User: The target is a bacterial LysM domain-containing protein: MLFSPTVTDSDLTYEVKPGDALGAIASKHHVTLEVLKRANGLTGDLIRPRQKLKIPNGHFSLLVDKSQNQLLLTQDNQLFKSYPVATGTDGSTPVGTFKIVNKLTNPVWYRQGAVVPPDSPENILGTRWLGFDKKGYGIHGSVDPAGIGKQVTAGCVRLHNADVEELFAIVPVGTDVTVVD
The starting minibinder is: QEDDLSEDDLDDLKIVLSIEQMERIVRTFDTLSPEELLERNDFVRFYFSGLTPGQIRAVLRFLRAILEEWEKLQ

The predicted pose of the binder on its target:
């Protein structure tokens, strides 16, 4: 168990410098653009030199509890919110610690050379994809929510679309995902 | 072997990329060596690390087929 200590940034306020872009500031401080915008009441990306931005300083992580079919969103090891999920049949969602490495809005689903567009009722990925650093595994939305709360997937973690959209807005690339049970 | 990956093998890679990411990968392979691509693109490194040149070509054919099918849907 090695972790790189992520210093909770002691400068909760950041002063914008000439040439800064809001997205680069968010990435540098390990927050999503949406979280940074909401923390500062921003509706667009326009910022000006000497503007002061509140930088949220907590670290989010995700815990998938297969035995309960729940995903727990934690901030600094405290429960922030939980979500019902579907997980893999017969406990097939792999146990371990992963990182989110790829985030897609309204993903296109590909199978055997066929393209399933995002608005198709056959696109199993739903509205968001949060891919793990383990190939083929991730957290995604749902075209059919009927299995949420059960171990019924091929191995990915499936949420209601509204729930995965909320997670997508909160957790940046690099967020730890721990799967237990 | 140039066709080391079957359709089932390609599905087993479980590639989830945007159309833009696929276009970038295909275009970049047209201009750079596999070694340069692995150095410069995290998704290429993530998906293609450990593949033989024949397997990489099979994945590229797969991505091109996806892009062609996407074009028909537009």
């Amino acid at each position: 168990m090695l972790f790189s200590p992520t210093v909770t940034d002691s400068d909760l306020t950041y002063e914008v410098k000439p040439g800064d872009a809001l997205g680069a500031i968010a990435s540098k401080h390990h927050v999503t653009l949406e979280v940074l915008k909401r923390a500062n009441g921003l509706t667009g990306d326009l910022i000006r030199p000497r503007q002061k931005l509140k930088i949220p300083n907590g670290h989010f992580s995700l815990l998938v509890d297969k035995s309960q079919n729940q995903l727990l969103l934690t901030q600094d090891n405290q429960l922030f919110k939980s979500y019902p999920v579907a997980t893999g049949t017969d406990g097939s969602t792999p146990v371990g610690t992963f990182k989110i490495v790829n985030k897609l809005t309204n993903p296109v689903w590909y199978r055997q050379g066929a393209v399933v567009p995002p608005d198709s009722p056959e696109n199993i990925l739903g509205t968001r994809w949060l891919g793990f650093d383990k190939k083929g595994y991730g957290i995604h939305g749902s075209v059919d929510p009927a299995g949420i709360g059960k171990q019924v997937t091929a191995g990915c973690v499936r949420l209601h679309n509204a729930d995965v959209e909320e997670l997508f807005a909160i957790v940046p690339v690099g967020t730890d995902v721990t799967v237990v049970d | 072997q140039e066709d080391d990956l079957s359709e089932d093998d390609l599905d087993d890679l479980k590639i989830v990329l945007s159309i833009e990411q696929m276009e970038r990968i295909v275009r970049t392979f047209d201009t750079l060596s596999p070694e340069e691509l692995l150095e410069r693109n995290d998704f290429v490194r993530f998906y293609f690390s450990g593949l033989t040149p024949g397997q990489i070509r099979a994945v590229l054919r797969f991505l091109r087929a996806i892009l062609e099918e996407w074009e028909k849907l537009q």

Advisor: All structures and outcomes here come from computed predictions of the interface, not from measured binding.

User: What does the first step do, with binder replacements Asp11Gly, Val16Pro, Leu17Val and Leu73Ala?

Advisor: Predicted binding is much weaker, so the starting design stays the parent sequence. Originally, binder Asp11 hydrogen-bonds to target Gln112, the backbones of Val16 and Leu17 bond to target Asn102 and Tyr110, and Leu73 rests on target Val115. The variant cannot be placed reliably. Proline lacks a backbone NH and may disrupt the binder's strand, though its effect is not isolated.

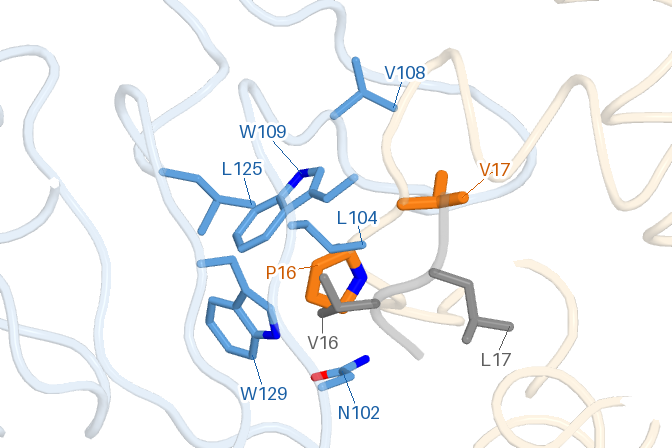
Val16Pro and Leu17Val, with old side chains gray, new ones orange, and target residues including Asn102, Val108 and Trp129 blue. Throughout, dashed lines are the polar contacts of just the one model drawn; some don't hold up in repeat predictions, and the text doesn't count them.

User: What about Lys14Glu?

Advisor: Predicted binding is improved, and this becomes the parent sequence. On the binder's strand, Lys14 lies against target Gly136, whereas Glu14 meets target Arg111, whose positive charge plausibly suits it. The binder also shifts: Ile15 gains a backbone-to-backbone hydrogen bond with target Tyr110, and both Leu13 and Ile15 settle against that residue. Binder Asp11 loses some contact with target Gln112, and Val16 loses its bond to target Asn102.

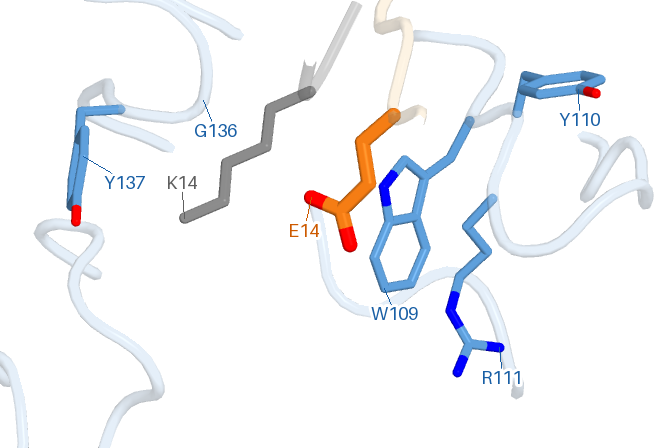
Lys14Glu beside target Trp109, Arg111 and Gly136.

User: And Glu14Ile, Ser18His, Leu63Phe and Ile66Met together?

Advisor: This variant is far less likely to bind, by the model, and is dropped. In the parent sequence, Glu14 contacts target Arg111 and Ile66 contacts target Val115, while Ser18 and Leu63 only graze the target. Losing the negative charge beside the arginine may contribute, but no dependable structure emerges, and any of the replacements could be responsible.

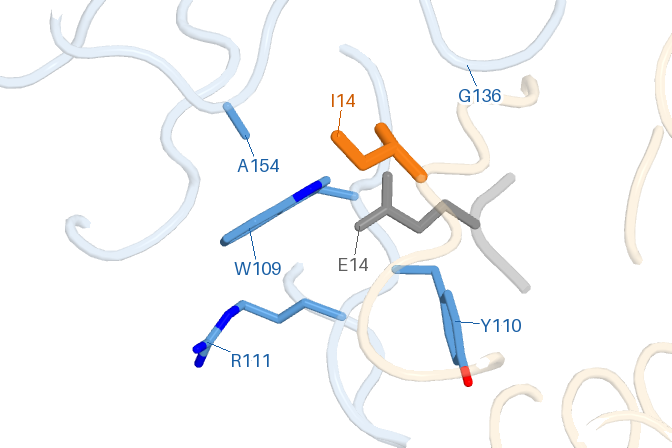
Glu14Ile near target Trp109, Tyr110 and Arg111.

User: What happens with Ile15Phe and Ile19Leu?

Advisor: Predicted affinity is higher, and both carry forward. Binder Phe15 keeps the backbone bond and packing with target Tyr110. In the second helix, Leu19 only brushes target Val108, where isoleucine sits snugly, and binder Val59 loses contact with target Tyr110. An aromatic ring beside the tyrosine is a plausible source of the gain, although this step does not separate the two replacements.

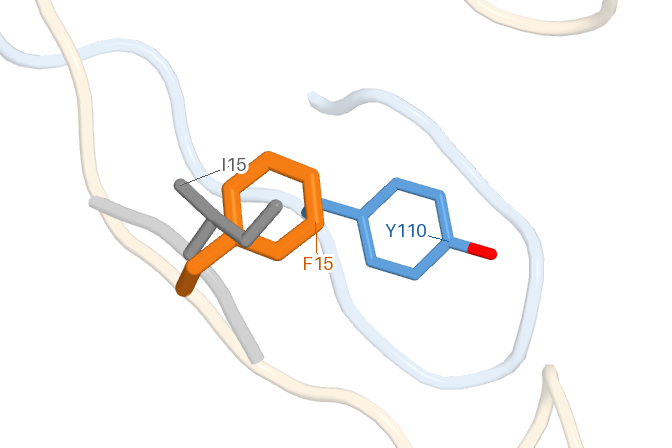
Ile15Phe next to target Tyr110.

User: How does Ile66Phe fare?

Advisor: It is predicted to stabilize the complex and joins the parent sequence. Both side chains reach from the binder's fifth helix to target Val115, while binder Trp70 gives up its own contact with that valine. The broader phenyl ring may cover this hydrophobic patch more fully.

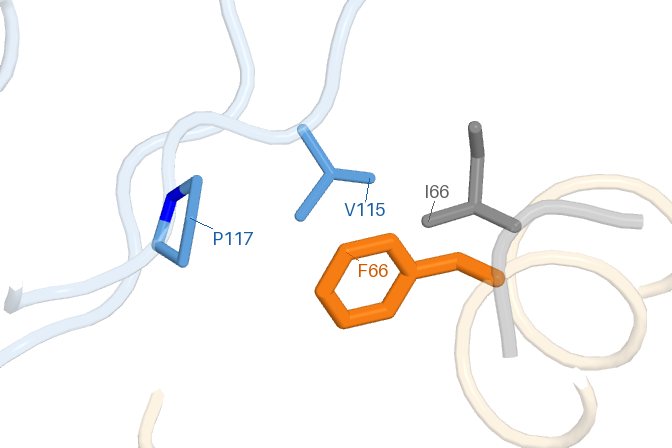
Ile66Phe with target Val115 and Pro117.

User: What does Phe46Ala do?

Advisor: Predicted binding is reduced, so Phe46 stays. From the binder's fourth helix, its ring lies against target Asp133 and Lys135. Alanine loses that packing and makes a backbone hydrogen bond to Lys135, while binder Glu14 moves its packing from target Trp109 to Arg111. The new bond apparently cannot make up for the ring, which can cover the carbon portions of even charged residues.

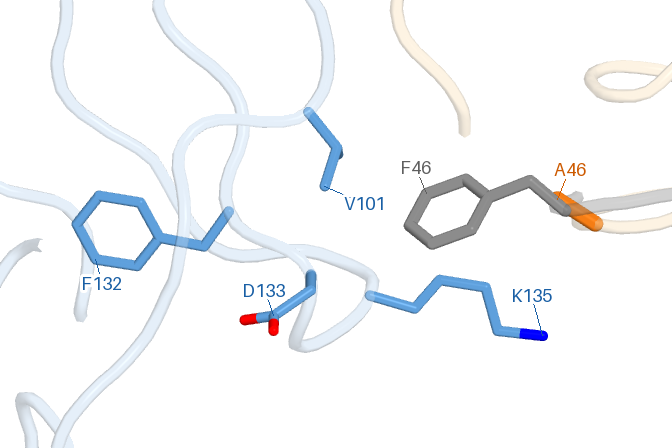
Phe46Ala beside target Phe132, Asp133 and Lys135.

User: What follows from Glu7Val, Val16Ala, Glu23Arg and Phe62Ile?

Advisor: Predicted binding is stronger, giving a new parent sequence. Binder Val16 touches target Leu104, Leu125 and Trp129, but Ala16 keeps only Trp129. Likewise, binder Phe62 spans target Tyr110, Gly113, Ala114 and Val115, while Ile62 keeps only Gly113. Positions 7 and 23 have no lasting target contact before or after.

Elsewhere, binder Leu13 gains a backbone-to-backbone bond with target Gln112, Val59 returns to target Tyr110, and Phe66 reaches target Pro117. Smaller side chains may let the binder seat better, but the credit belongs to the set.

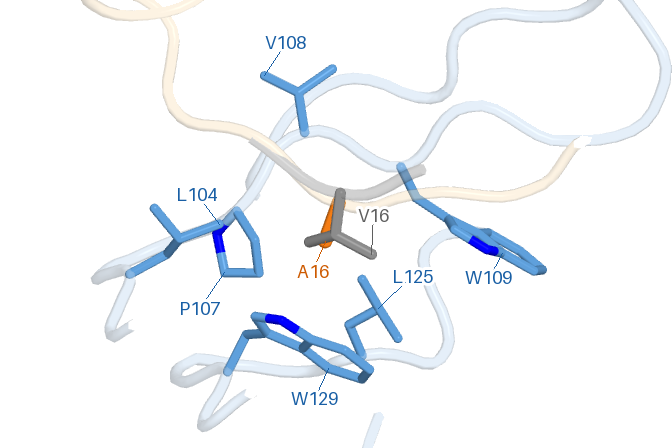
Val16Ala among target Leu104, Leu125 and Trp129.

User: And Asp3Gly with Phe15Tyr?

Advisor: Predicted affinity is much lower, and neither is kept. Binder position 3 makes no stable contact in either form, and Tyr15 retains the backbone bond and packing with target Tyr110. However, binder Leu17 loses its packing against target Val108, and Phe46 trades target Lys135 for Val101. New contacts from binder Tyr47 to target Asn102 and from Ile62 to target Tyr110 seem not to compensate. The added hydroxyl may fit poorly and displace its neighbours, though an effect of the glycine cannot be excluded.

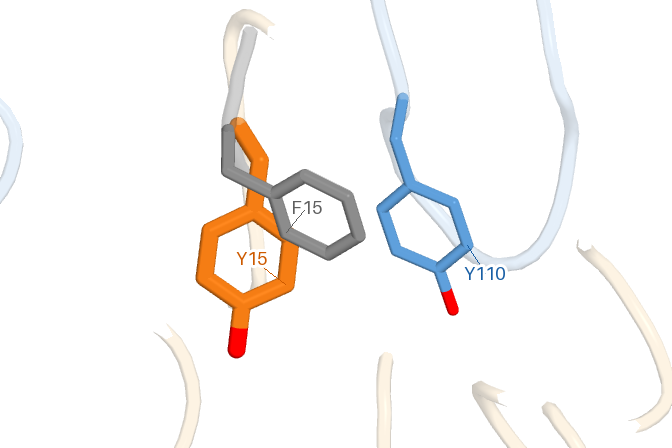
Phe15Tyr next to target Tyr110.

User: What about Ser18Ala alone?

Advisor: It is predicted to destabilize the complex greatly, so serine stays. Binder Ser18 lies in the loop after the strand and only skims target Leu104 and Val108, and the variant has no trustworthy placement. These light contacts do not explain the loss. Serine's hydroxyl often caps the start of a helix, so it may support the binder's own shape.

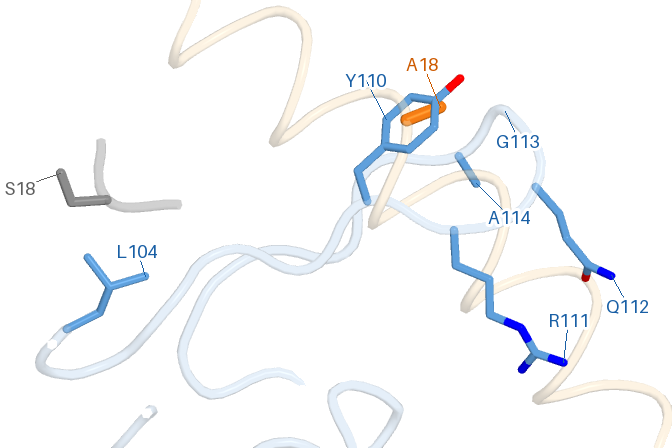
Ser18Ala laid onto the parent sequence's pose, with target Leu104, Tyr110 and Gln112.

User: What does the reversal Leu19Ile do?

Advisor: Predicted binding is essentially unchanged, and the parent sequence keeps leucine. In this background both side chains sit against target Val108, suggesting that either hydrophobic shape serves.

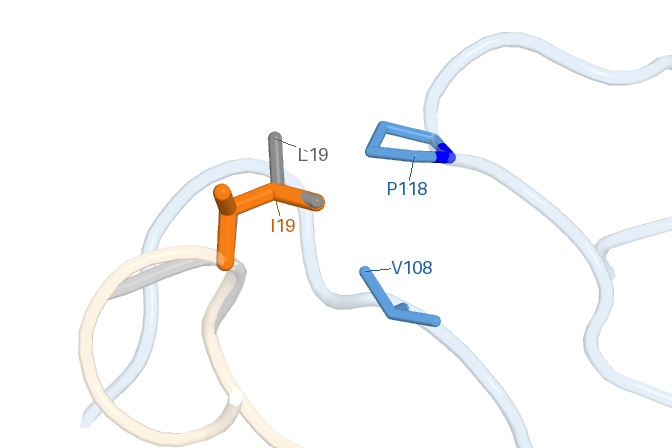
Leu19Ile with target Val108 and Pro118.

User: And Met22Ile with Asp30Glu?

Advisor: The variant is about as likely to bind, by the model, and is not carried forward. Both positions are in the binder's second helix. Ile22 contacts target Val108 as methionine does, while position 30 has no persistent partner on the target. Binder Phe66 also reaches Val108, without evident benefit.

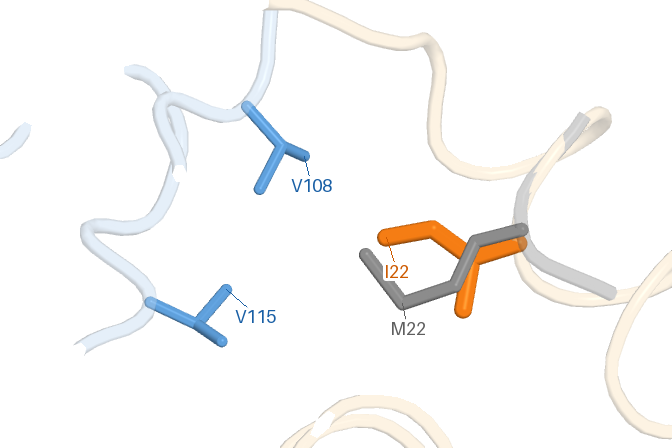
Met22Ile with target Val108 and Val115.

User: How about Leu10Phe, Asp11Thr, Phe15Trp and Leu17Asn?

Advisor: Predicted binding is sharply reduced, and the parent sequence stands. Before the change, binder Leu10 and Asp11 lightly touch target Gln112, while Phe15 and Leu17 make backbone bonds and pack with target Tyr110 and Val108, respectively. Afterwards, the model finds no convincing arrangement. Tryptophan may be too bulky, or asparagine too polar beside a valine, but this step cannot tell the causes apart.

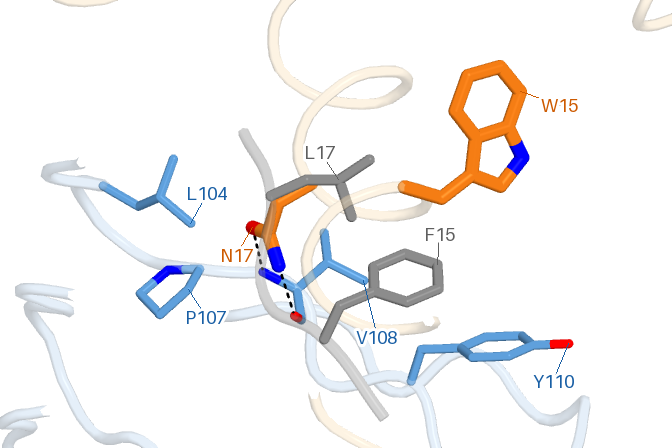
Leu17Asn and Phe15Trp near target Val108 and Tyr110.

User: What comes of Leu17Ile, Leu19Ile, Met22Ile and Asp42Glu?

Advisor: The design is more likely to bind, by the model, and all four enter the parent sequence. The three isoleucines contact target Val108 as their predecessors do, and Ile17 preserves the backbone bond to it. Position 42 makes no steady contact either way. Binder Asp11 gains a backbone hydrogen bond to target Gln112, and Phe66 joins the cluster around Val108.

Since the replacements at 19 and 22 make little difference in earlier steps, Ile17 is a reasonable candidate, as its branched side chain favors strands. A combined effect, or one from Glu42, remains possible.

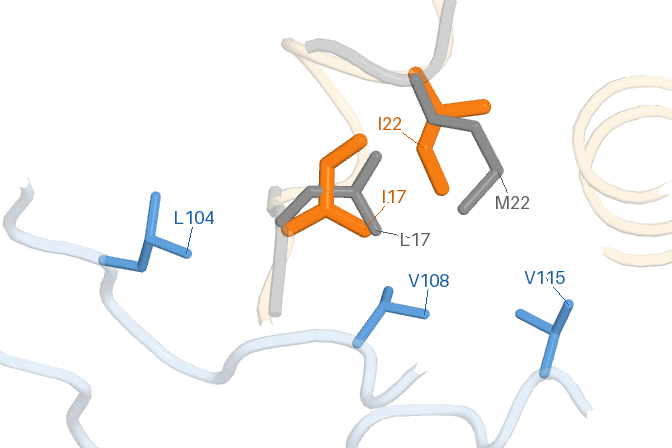
Leu17Ile and Met22Ile with target Leu104, Val108 and Val115.

User: What does Ile17Thr do?

Advisor: Predicted binding is far weaker, so isoleucine remains. Binder Ile17 both hydrogen-bonds to target Val108 and nestles against it, whereas the threonine variant cannot be positioned with confidence. Threonine is similarly branched but smaller and polar, which suggests that this site needs hydrophobic bulk as well as a preference for strands.

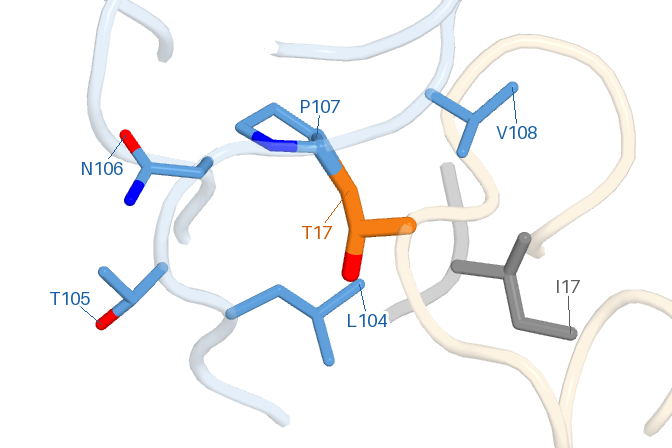
Ile17Thr near target Leu104, Pro107 and Val108.

User: And Leu10Gly, Phe15Val, Ala16Ile and Gln21Asn?

Advisor: Predicted affinity is far lower, and the set is discarded. Binder Val15 keeps the bond and packing with target Tyr110, Ile16 touches target Leu125 as well as Trp129, and Ile62 reaches Tyr110. But positions 10 and 21 lose their faint contacts, and hydrogen bonds disappear from binder Asp11 and Leu13 to target Gln112 and from Glu14 to target Trp109. Extra bulk at 16 might shift the strand, or glycine might loosen the first helix; neither is tested alone.

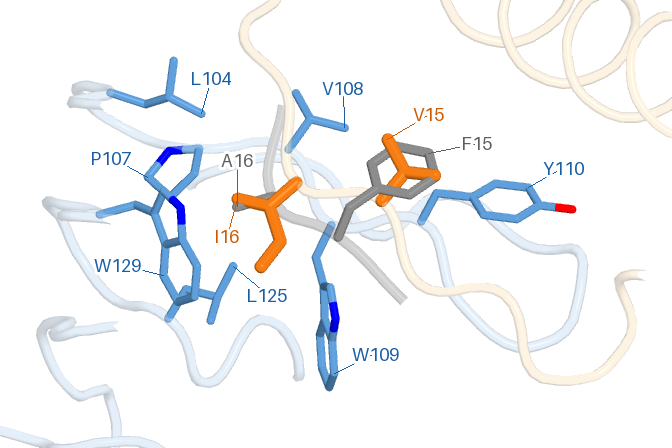
Ala16Ile and Phe15Val with target Tyr110, Leu125 and Trp129.

User: Which design is best overall?

Advisor: The best is the parent sequence from the step that introduces Ile17: QEDDLSVDDLDDLEFAISIEQIRRIVRTFDTLSPEELLERNEFVRFYFSGLTPGQIRAVLRILRAFLEEWEKLQ

Its predicted binding is much stronger than the starting design's, and its interface is modelled with confidence. It carries Glu7Val, Lys14Glu, Ile15Phe, Val16Ala, Leu17Ile, Met22Ile, Glu23Arg, Asp42Glu, Phe62Ile and Ile66Phe, with position 19 back at isoleucine.

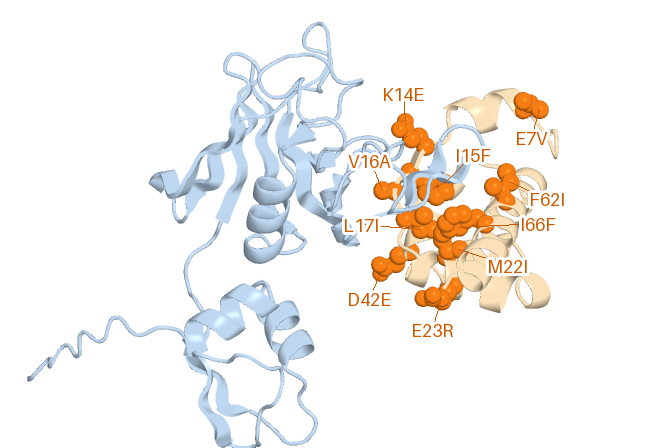
The whole final complex, with the target pale blue, the binder pale orange, and side chains that differ from the start as orange spheres.

User: What does this target want from a binder?

Advisor: The predictions favor backbone pairing from binder positions 13, 15 and 17 to target Gln112, Tyr110 and Val108. Along that stretch, they favor glutamate at 14 beside target Trp109 and Arg111, phenylalanine at 15, and isoleucine or leucine at 17. A small alanine at 16 suffices against target Trp129.

Around the strand, they favor hydrophobic residues at binder positions 19 and 22 against target Val108, and phenylalanine at 46 against target Asp133 and Lys135. Binder Phe66 covers target Val108, Val115 and Pro117, with Trp70 alongside on target Pro117 and Pro118.

The clearest things to avoid are threonine at binder position 17 and alanine at 18 or 46. Tyrosine, tryptophan or valine at 15, proline or isoleucine at 16, and valine or asparagine at 17 are also suspect, though their predicted losses come only in combination with other replacements.